# Mutating a minibinder against a DUF2935 domain

The site on this DUF2935 domain-containing protein from Bacilli is largely helical and mixes hydrophobic side chains with amides and charges of both signs. A binder has to cover the hydrophobic parts without burying the polar groups unpartnered.

Target sequence: MNYWMNAIIDRLETAYRTRFNMKASLVFLNDAHQDSIELVKQMGSEANQDCKEFLDLFMSTRDLFIQQLVDRYPSNYHDVEVQIEKLKTYSI

Starting 87-residue minibinder: SYRKSLIEFAKEEDPKFGKKLEKNVKDEDDIFFILVLYAADGKFAKGALDKLEKIAEKHGKLSEKDKKKIKNAKKRREEFEKYLYNN

Backbone model:
Amino acid sequence: MNYWMNAIIDRLETAYRTRFNMKASLVFLNDAHQDSIELVKQMGSEANQDCKEFLDLFMSTRDLFIQQLVDRYPSNYHDVEVQIEKLKTYSI
Amino acid sequence: SYRKSLIEFAKEEDPKFGKKLEKNVKDEDDIFFILVLYAADGKFAKGALDKLEKIAEKHGKLSEKDKKKIKNAKKRREEFEKYLYNN
């Protein structure tokens, strides 16, 4: 179990729960991205395909999330939720 | 205006996203933060964070909090590029 993967997931879930408050969600997304730096540093010492896949999915999830935050009629928050659930499969 | 300058920058980097920001996001501090996050993620051209910093500075809007956001975003972009493309 990876401490930083769990921290990132927790931040994303909190951002998701606050998604109708843009300022709050942006703070949590920023925190998740800051935590991902620690995962990148950890990966540099351990070279791990699962960490690389996690980071790629996180970046995609963050991009999709920001797109939904700025949409007037967001249609893909369910997809954001699905991607967060997929991220959880790496922390096992 | 500050907001107008941020939107013009966003449209330069991603016309579709810039138009969406212009239409849907009124708060210029939210726009700034979104653009910093995108630039940290590598979505925008190299030097985008320097341009964002200059825009905020020119309009007297670059708080210490914003300087810290820019500094951290530059570091994050460098770390992601370094490890994702070299490993």
């Amino acid at each position: 179990m990876n401490y930083w993967m769990n921290a990132i997931i927790d931040r994303l879930e909190t951002a998701y729960r606050t998604r109708f408050n843009m300022k709050a969600s942006l703070v949590f997304l920023n925190d998740a991205h800051q935590d991902s730096i620690e995962l990148v540093k950890q990966m540099g010492s351990e070279a791990n395909q699962d960490c690389k896949e996690f980071l790629d999915l996180f970046m995609s999830t963050r991009d999709l999330f920001i797109q939904q935050l700025v949409d007037r009629y967001p249609s893909n928050y369910h997809d954001v939720e699905v991607q967060i659930e997929k991220l959880k499969t790496y922390s096992i | 205006s500050y907001r107008k300058s941020l939107i013009e920058f966003a449209k330069e980097e991603d016309p579709k996203f810039g138009k969406k920001l212009e239409k849907n996001v009124k708060d210029e501090d939210d726009i700034f933060f979104i653009l910093v996050l995108y630039a940290a993620d590598g979505k925008f051209a190299k030097g985008a964070l320097d341009k964002l910093e200059k825009i905020a500075e020119k309009h007297g809007k670059l708080s210490e909090k914003d300087k810290k956001k820019i500094k951290n975003a530059k570091k994050r972009r460098e770390e992601f590029e370094k490890y994702l493309y070299n490993n």

All structures and binding effects here were model predictions, and experiments might show otherwise. Each round was compared with the parent sequence, the best design up to that point.

## Round 1: L21I/L84Y

L21I/L84Y was predicted to be beneficial and became the parent sequence. In binder helix 5, Leu84 had only grazed the target, whereas Tyr84 packed against target Met43, Lys52, Leu55 and Met59 and hydrogen-bonded to Asp56. In helix 2, Ile21 lost leucine's contact with target Val70. The tyrosine, offering both a ring and a hydroxyl, seemed the likelier contributor, though it was not tested alone.

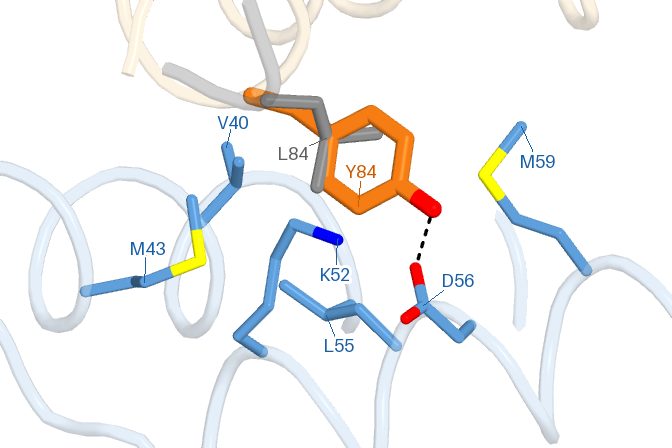
L84Y (old side chain gray, new orange) with target residues in blue, including Met43, Leu55, Asp56 and Met59. Dashes in these pictures mark polar contacts in a single prediction; the description keeps to bonds found in a majority of the models.

## Round 2: F17L/D41S/R76E

F17L/D41S/R76E was computed to be unfavorable. Binder Leu17 lost phenylalanine's packing on target Ile66 and Val70, and in helix 3, Ser41 reduced a salt bridge with target Arg62 to a hydrogen bond. Binder Glu76 removed a positive charge near that arginine, but any relief was apparently outweighed.

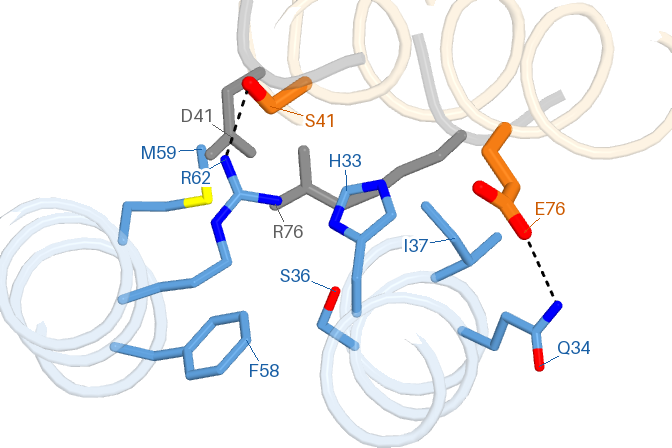
R76E and D41S with target His33, Gln34, Ile37 and Arg62.

## Round 3: D30Q/Y38F

The prediction for D30Q/Y38F was deleterious. Binder Gln30 kept aspartate's contact with target Met22 but lost Leu26 and the Lys23 salt bridge. Binder Phe38 still packed on target Ile66 but lacked the hydroxyl that had bonded to Asp63 and Gln67. Either polar loss could have mattered.

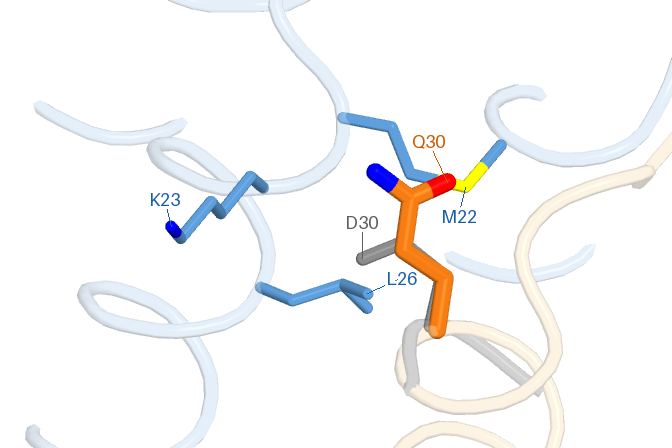
D30Q with target Met22, Lys23 and Leu26.

## Round 4: R76Q/Y83F

R76Q/Y83F was predicted to be neutral, so the parent sequence stayed. Binder Gln76 hydrogen-bonded to target His33, Ser36 and Arg62, where arginine had brought a like charge close. Binder Phe83 kept target Val40 and traded Lys41 and Gly44 for Ala47, Lys52 and Leu55. Binder Tyr38 and Glu79 lost packing, possibly offsetting these gains.

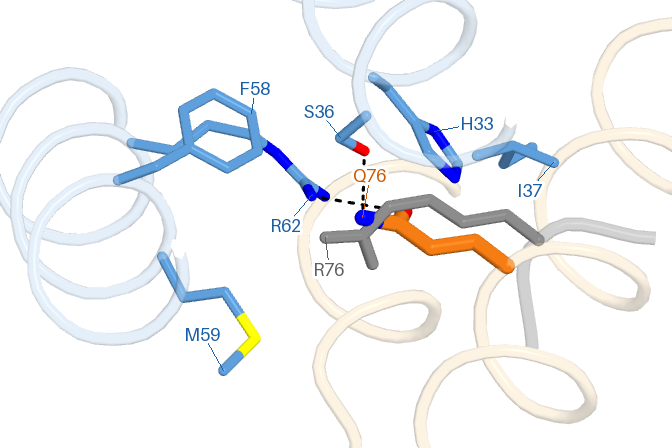
R76Q with target His33, Ser36, Ile37 and Arg62.

## Round 5: K20R/D41G/R76Q

K20R/D41G/R76Q also left predicted binding about unchanged. Binder Arg20 kept the salt bridge to target Asp71 and exchanged Val70 packing for a bond to the Gln67 backbone. Gly41 gave up aspartate's links to target His33 and Arg62, although the backbone of binder Leu37 now bonded to Arg62. Binder Gln76 hydrogen-bonded to target Asn30, His33 and Gln34.

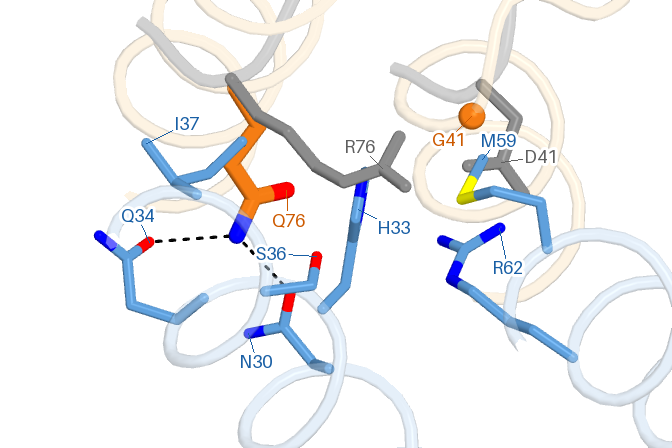
R76Q and D41G with target Asn30, His33, Gln34 and Arg62.

## Round 6: K20H/D30L/F80L

K20H/D30L/F80L was computed to be strongly unfavorable. The binder could not be placed reliably, so its new contacts were unknown. The mutations removed the binder's salt-bridge partners for target Asp71 and Lys23, along with a ring that had packed on Ser36, Val40, Leu55 and Met59.

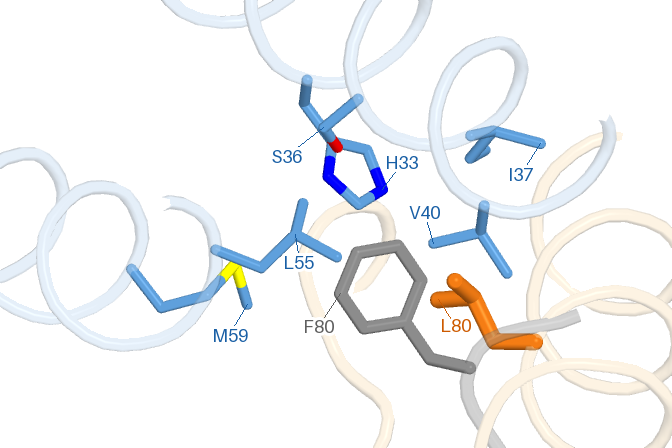
F80L with target Ser36, Val40, Leu55 and Met59.

## Round 7: F33H/L37N/R76A

F33H/L37N/R76A came out neutral in the prediction and was not kept. The binder's new His33 lost most of phenylalanine's packing on target Leu26, Val27 and Asn30, and Ala76 touched only target Ile37. Binder Asn37 replaced leucine's packing with hydrogen bonds to target Arg62, and binder Asp29 paired with target Lys23. These polar gains may have compensated.

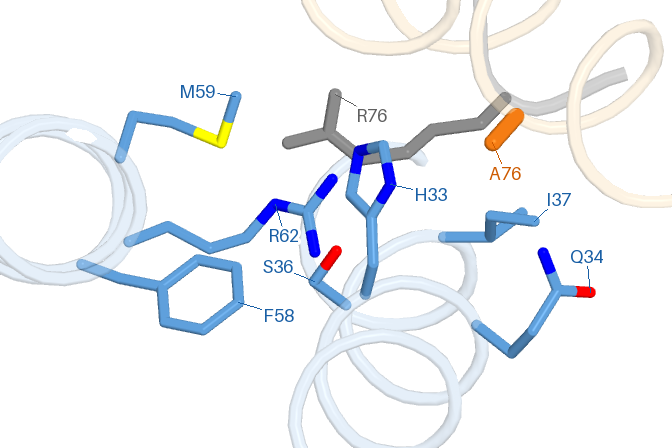
R76A with target His33, Ser36, Ile37 and Arg62.

## Round 8: D29Q/F80V

D29Q/F80V was predicted to be deleterious. Binder Asp29 had scarcely reached target Lys23, so glutamine had little to lose. Val80, however, kept none of phenylalanine's steady contacts, suggesting that it was too short to reach target Val40, Leu55 and Met59.

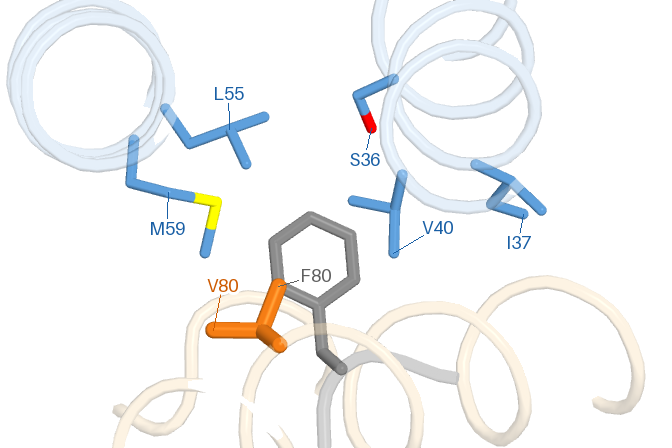
F80V with target Ser36, Val40, Leu55 and Met59.

## Round 9: K20Y/R76L

The computed effect of K20Y/R76L was unfavorable. Binder Tyr20 turned the salt bridge with target Asp71 into an uncharged hydrogen bond, and binder Asn24 lost its bond to the target's Val70 backbone. Leu76 packed on target His33, Gln34 and Ile37 without hydrogen bonding. Since alanine there had been tolerated in round 7, the lost salt bridge was a plausible cause.

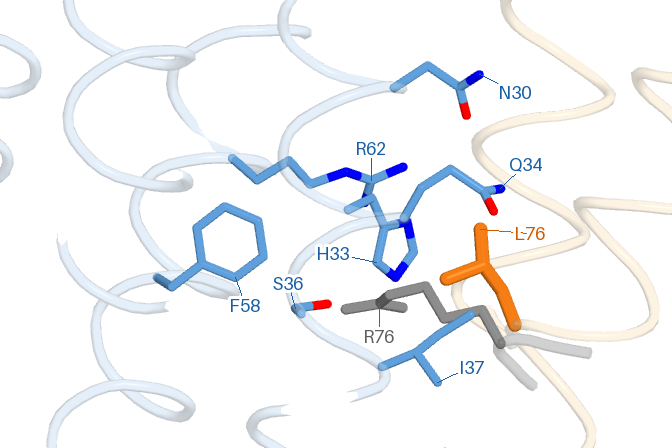
R76L with target His33, Gln34 and Ile37.

## Round 10: K20M/D29G/F80W

K20M/D29G/F80W was predicted to be deleterious. Binder Trp80 kept phenylalanine's contacts, added target His33 and Phe58, and hydrogen-bonded to Ser36, a bond that binder Arg76 lost. Gly29 made no steady contact, and Met20 packed on target Val70 and Asp71 without a complementary charge. That loss may have masked any benefit from the larger ring.

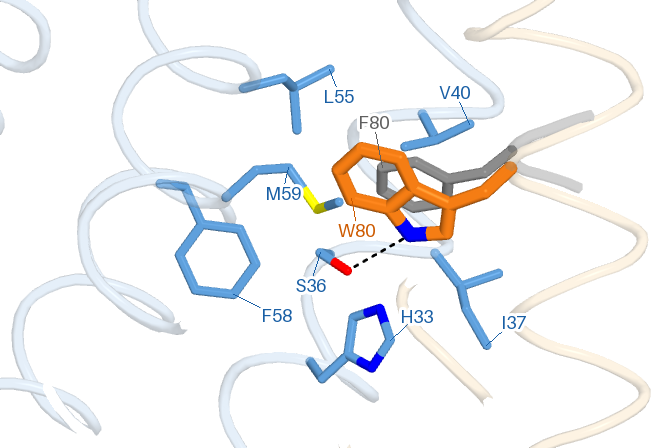
F80W with target His33, Ser36, Phe58 and Met59.

## Round 11: R76Q/F80L

R76Q/F80L was computed to be unfavorable. Binder Gln76 hydrogen-bonded to target His33, while Leu80 packed on His33, Ile37 and Met59 but missed Ser36, Val40 and Leu55. R76Q had appeared in two neutral rounds, which pointed toward the missing ring.

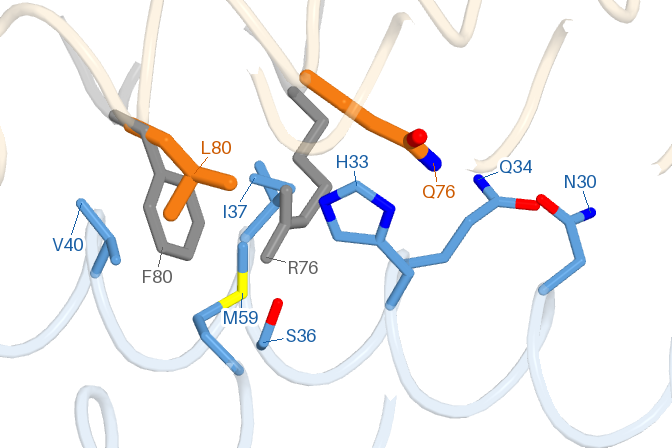
R76Q and F80L with target His33, Ile37, Val40 and Met59.

## Round 12: V36A/E79F/F80K

For V36A/E79F/F80K, the prediction was strongly deleterious. Binder position 36 made no steady contact before or after. Phe79 added target Val40 to glutamate's Ile37 contact, but Lys80 retained only target Met59. A charged amine probably suited this hydrophobic patch poorly, and a neighboring ring did not rescue the design.

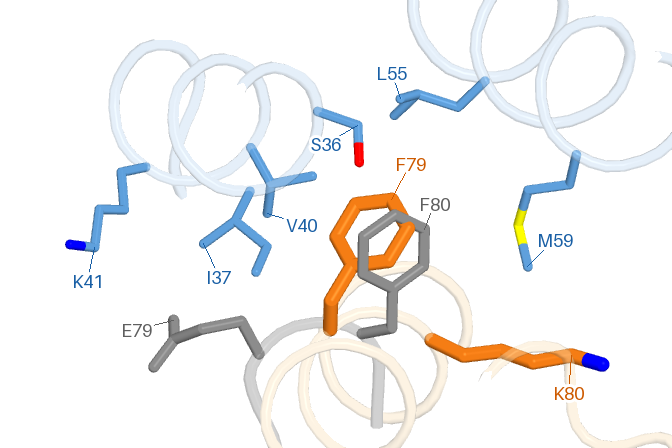
E79F and F80K with target Ile37, Val40, Leu55 and Met59.

## Round 13: D30N/F80L

D30N/F80L was computed to be strongly unfavorable. Binder Asn30 still packed on target Met22 and Leu26 but lost the Lys23 salt bridge, and Leu80 reached only target Met59. Weakening two distant parts of the interface together might explain the larger drop than in round 11.

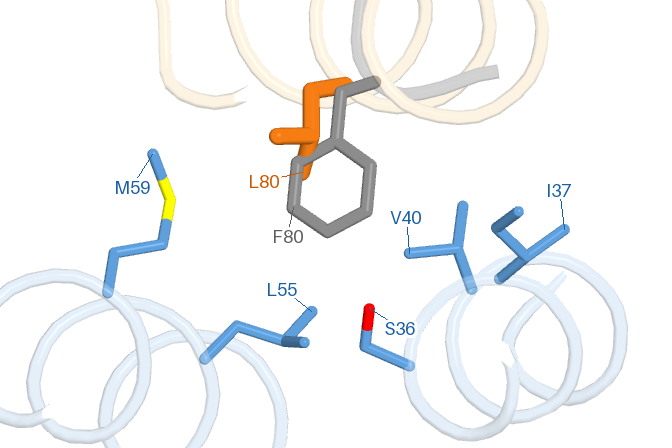
F80L with target Ser36, Val40, Leu55 and Met59.

## Round 14: K20R/D41G/Y83F

K20R/D41G/Y83F was predicted to be beneficial and became the new parent sequence. Binder Arg20 held target Asp71 and added the Gln67 backbone. With Gly41 replacing aspartate, the backbone of binder Leu37 again bonded to target Arg62. Phe83, lacking tyrosine's hydroxyl, shifted onto target Ala47, Lys52 and Leu55 while keeping Val40.

Each mutation had appeared in a neutral round alongside R76Q. The gain may therefore have needed all three together, or the retained binder Arg76, which now bonded to target Asn30.

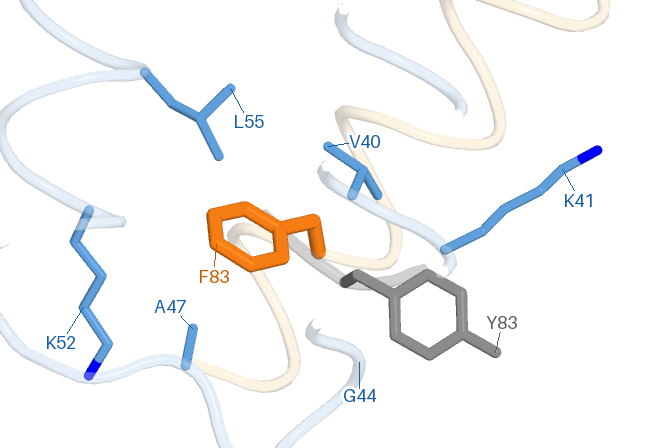
Y83F with target Val40, Ala47, Lys52 and Leu55.

## Round 15: R20K/Y38I/Y84L

R20K/Y38I/Y84L was predicted to be deleterious. Binder Lys20 kept the salt bridge to target Asp71 but lost the Gln67 backbone. Ile38 retained target Ile66 without Asp63 or Gln67, and Leu84 lost tyrosine's hold on target Asp56. Every mutation removed a hydrogen bond, so none could be singled out.

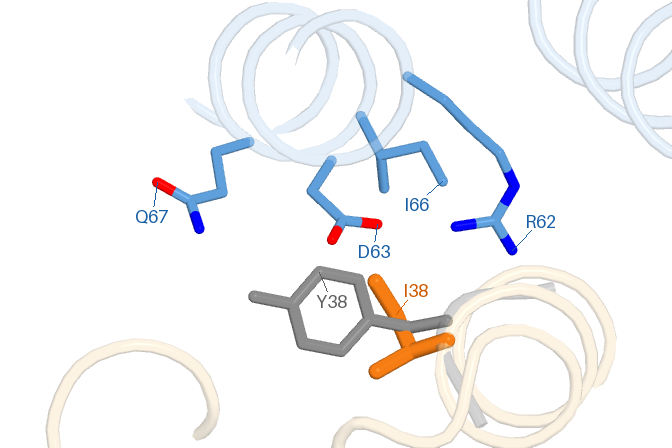
Y38I with target Asp63, Ile66 and Gln67.

## Round 16: D30N/N87R

The predicted effect of D30N/N87R was neutral, and the parent sequence was retained. Binder Asp30 had no salt bridge in this parent, and asparagine preserved its packing on target Met22, perhaps explaining the contrast with round 13. At the binder's terminus, Arg87 lost asparagine's bonds to target Gly44 and Lys52, suggesting that they contributed little.

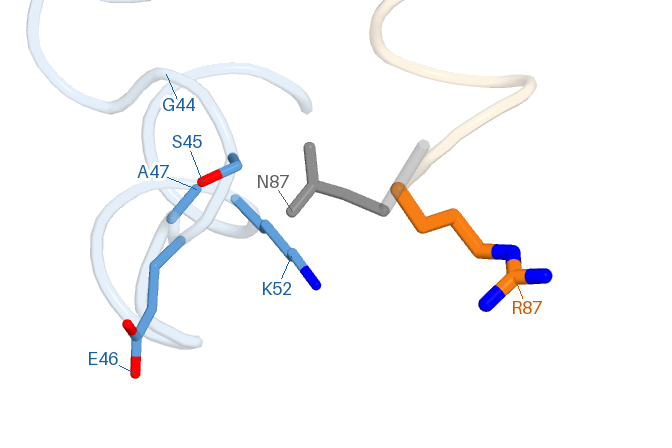
N87R with target Gly44, Ser45 and Lys52.

## Round 17: R20K/G41S/Y84L

R20K/G41S/Y84L was computed to be unfavorable. Binder Ser41 gained a hydrogen bond to target Asp63, but Lys20 again lost the target's Gln67 backbone and Leu84 made no steady contact. Sharing these reversions with round 15 suggested that binder Arg20, Tyr84 or both mattered.

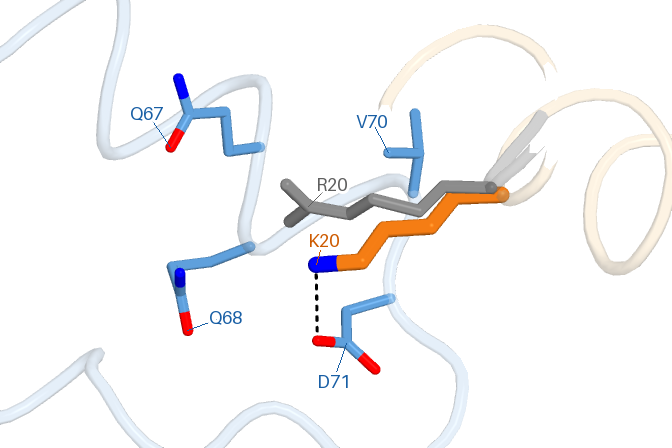
R20K with target Gln67, Val70 and Asp71.

## The final design

The best design came from round 14 and carried K20R/L21I/D41G/Y83F/L84Y. It was predicted to bind better than the start, with a confidently modelled interface.

Final sequence: SYRKSLIEFAKEEDPKFGKRIEKNVKDEDDIFFILVLYAAGGKFAKGALDKLEKIAEKHGKLSEKDKKKIKNAKKRREEFEKFYYNN

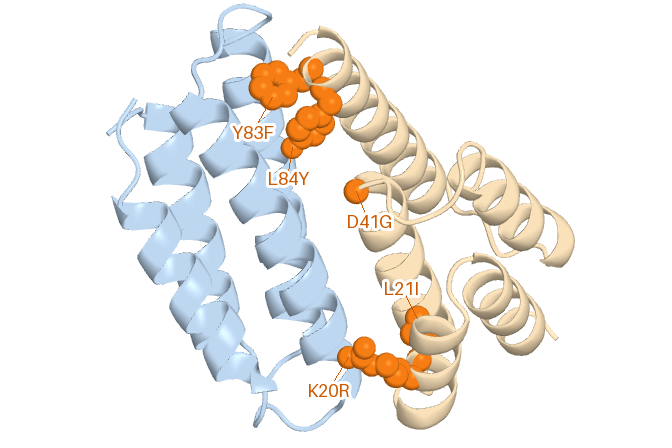
The final complex, with the target pale blue, the binder pale orange and side chains differing from the start as orange spheres.

## What this target wants

The predictions favored aromatic residues on binder helix 5: Phe80 against target Val40, Leu55 and Met59, Phe83 beside it, and Tyr84 bonding to target Asp56. Every design that replaced Phe80 fared worse, including one with tryptophan, although other mutations always came along.

They also favored a positive charge at binder position 20 facing target Asp71, with arginine additionally reaching the Gln67 backbone. Binder Phe17 covered target Val70, and Tyr38 combined packing on target Ile66 with a bond to Gln67. Binder positions 41, 76 and 87 appeared more tolerant, though the best design kept Arg76 bonded to target Asn30, His33 and Gln34.

The changes to avoid, by these predictions, were smaller or charged side chains at binder position 80, uncharged ones at 20, loss of the tyrosines at 38 and 84, and neutralizing binder Asp30 while it paired with target Lys23.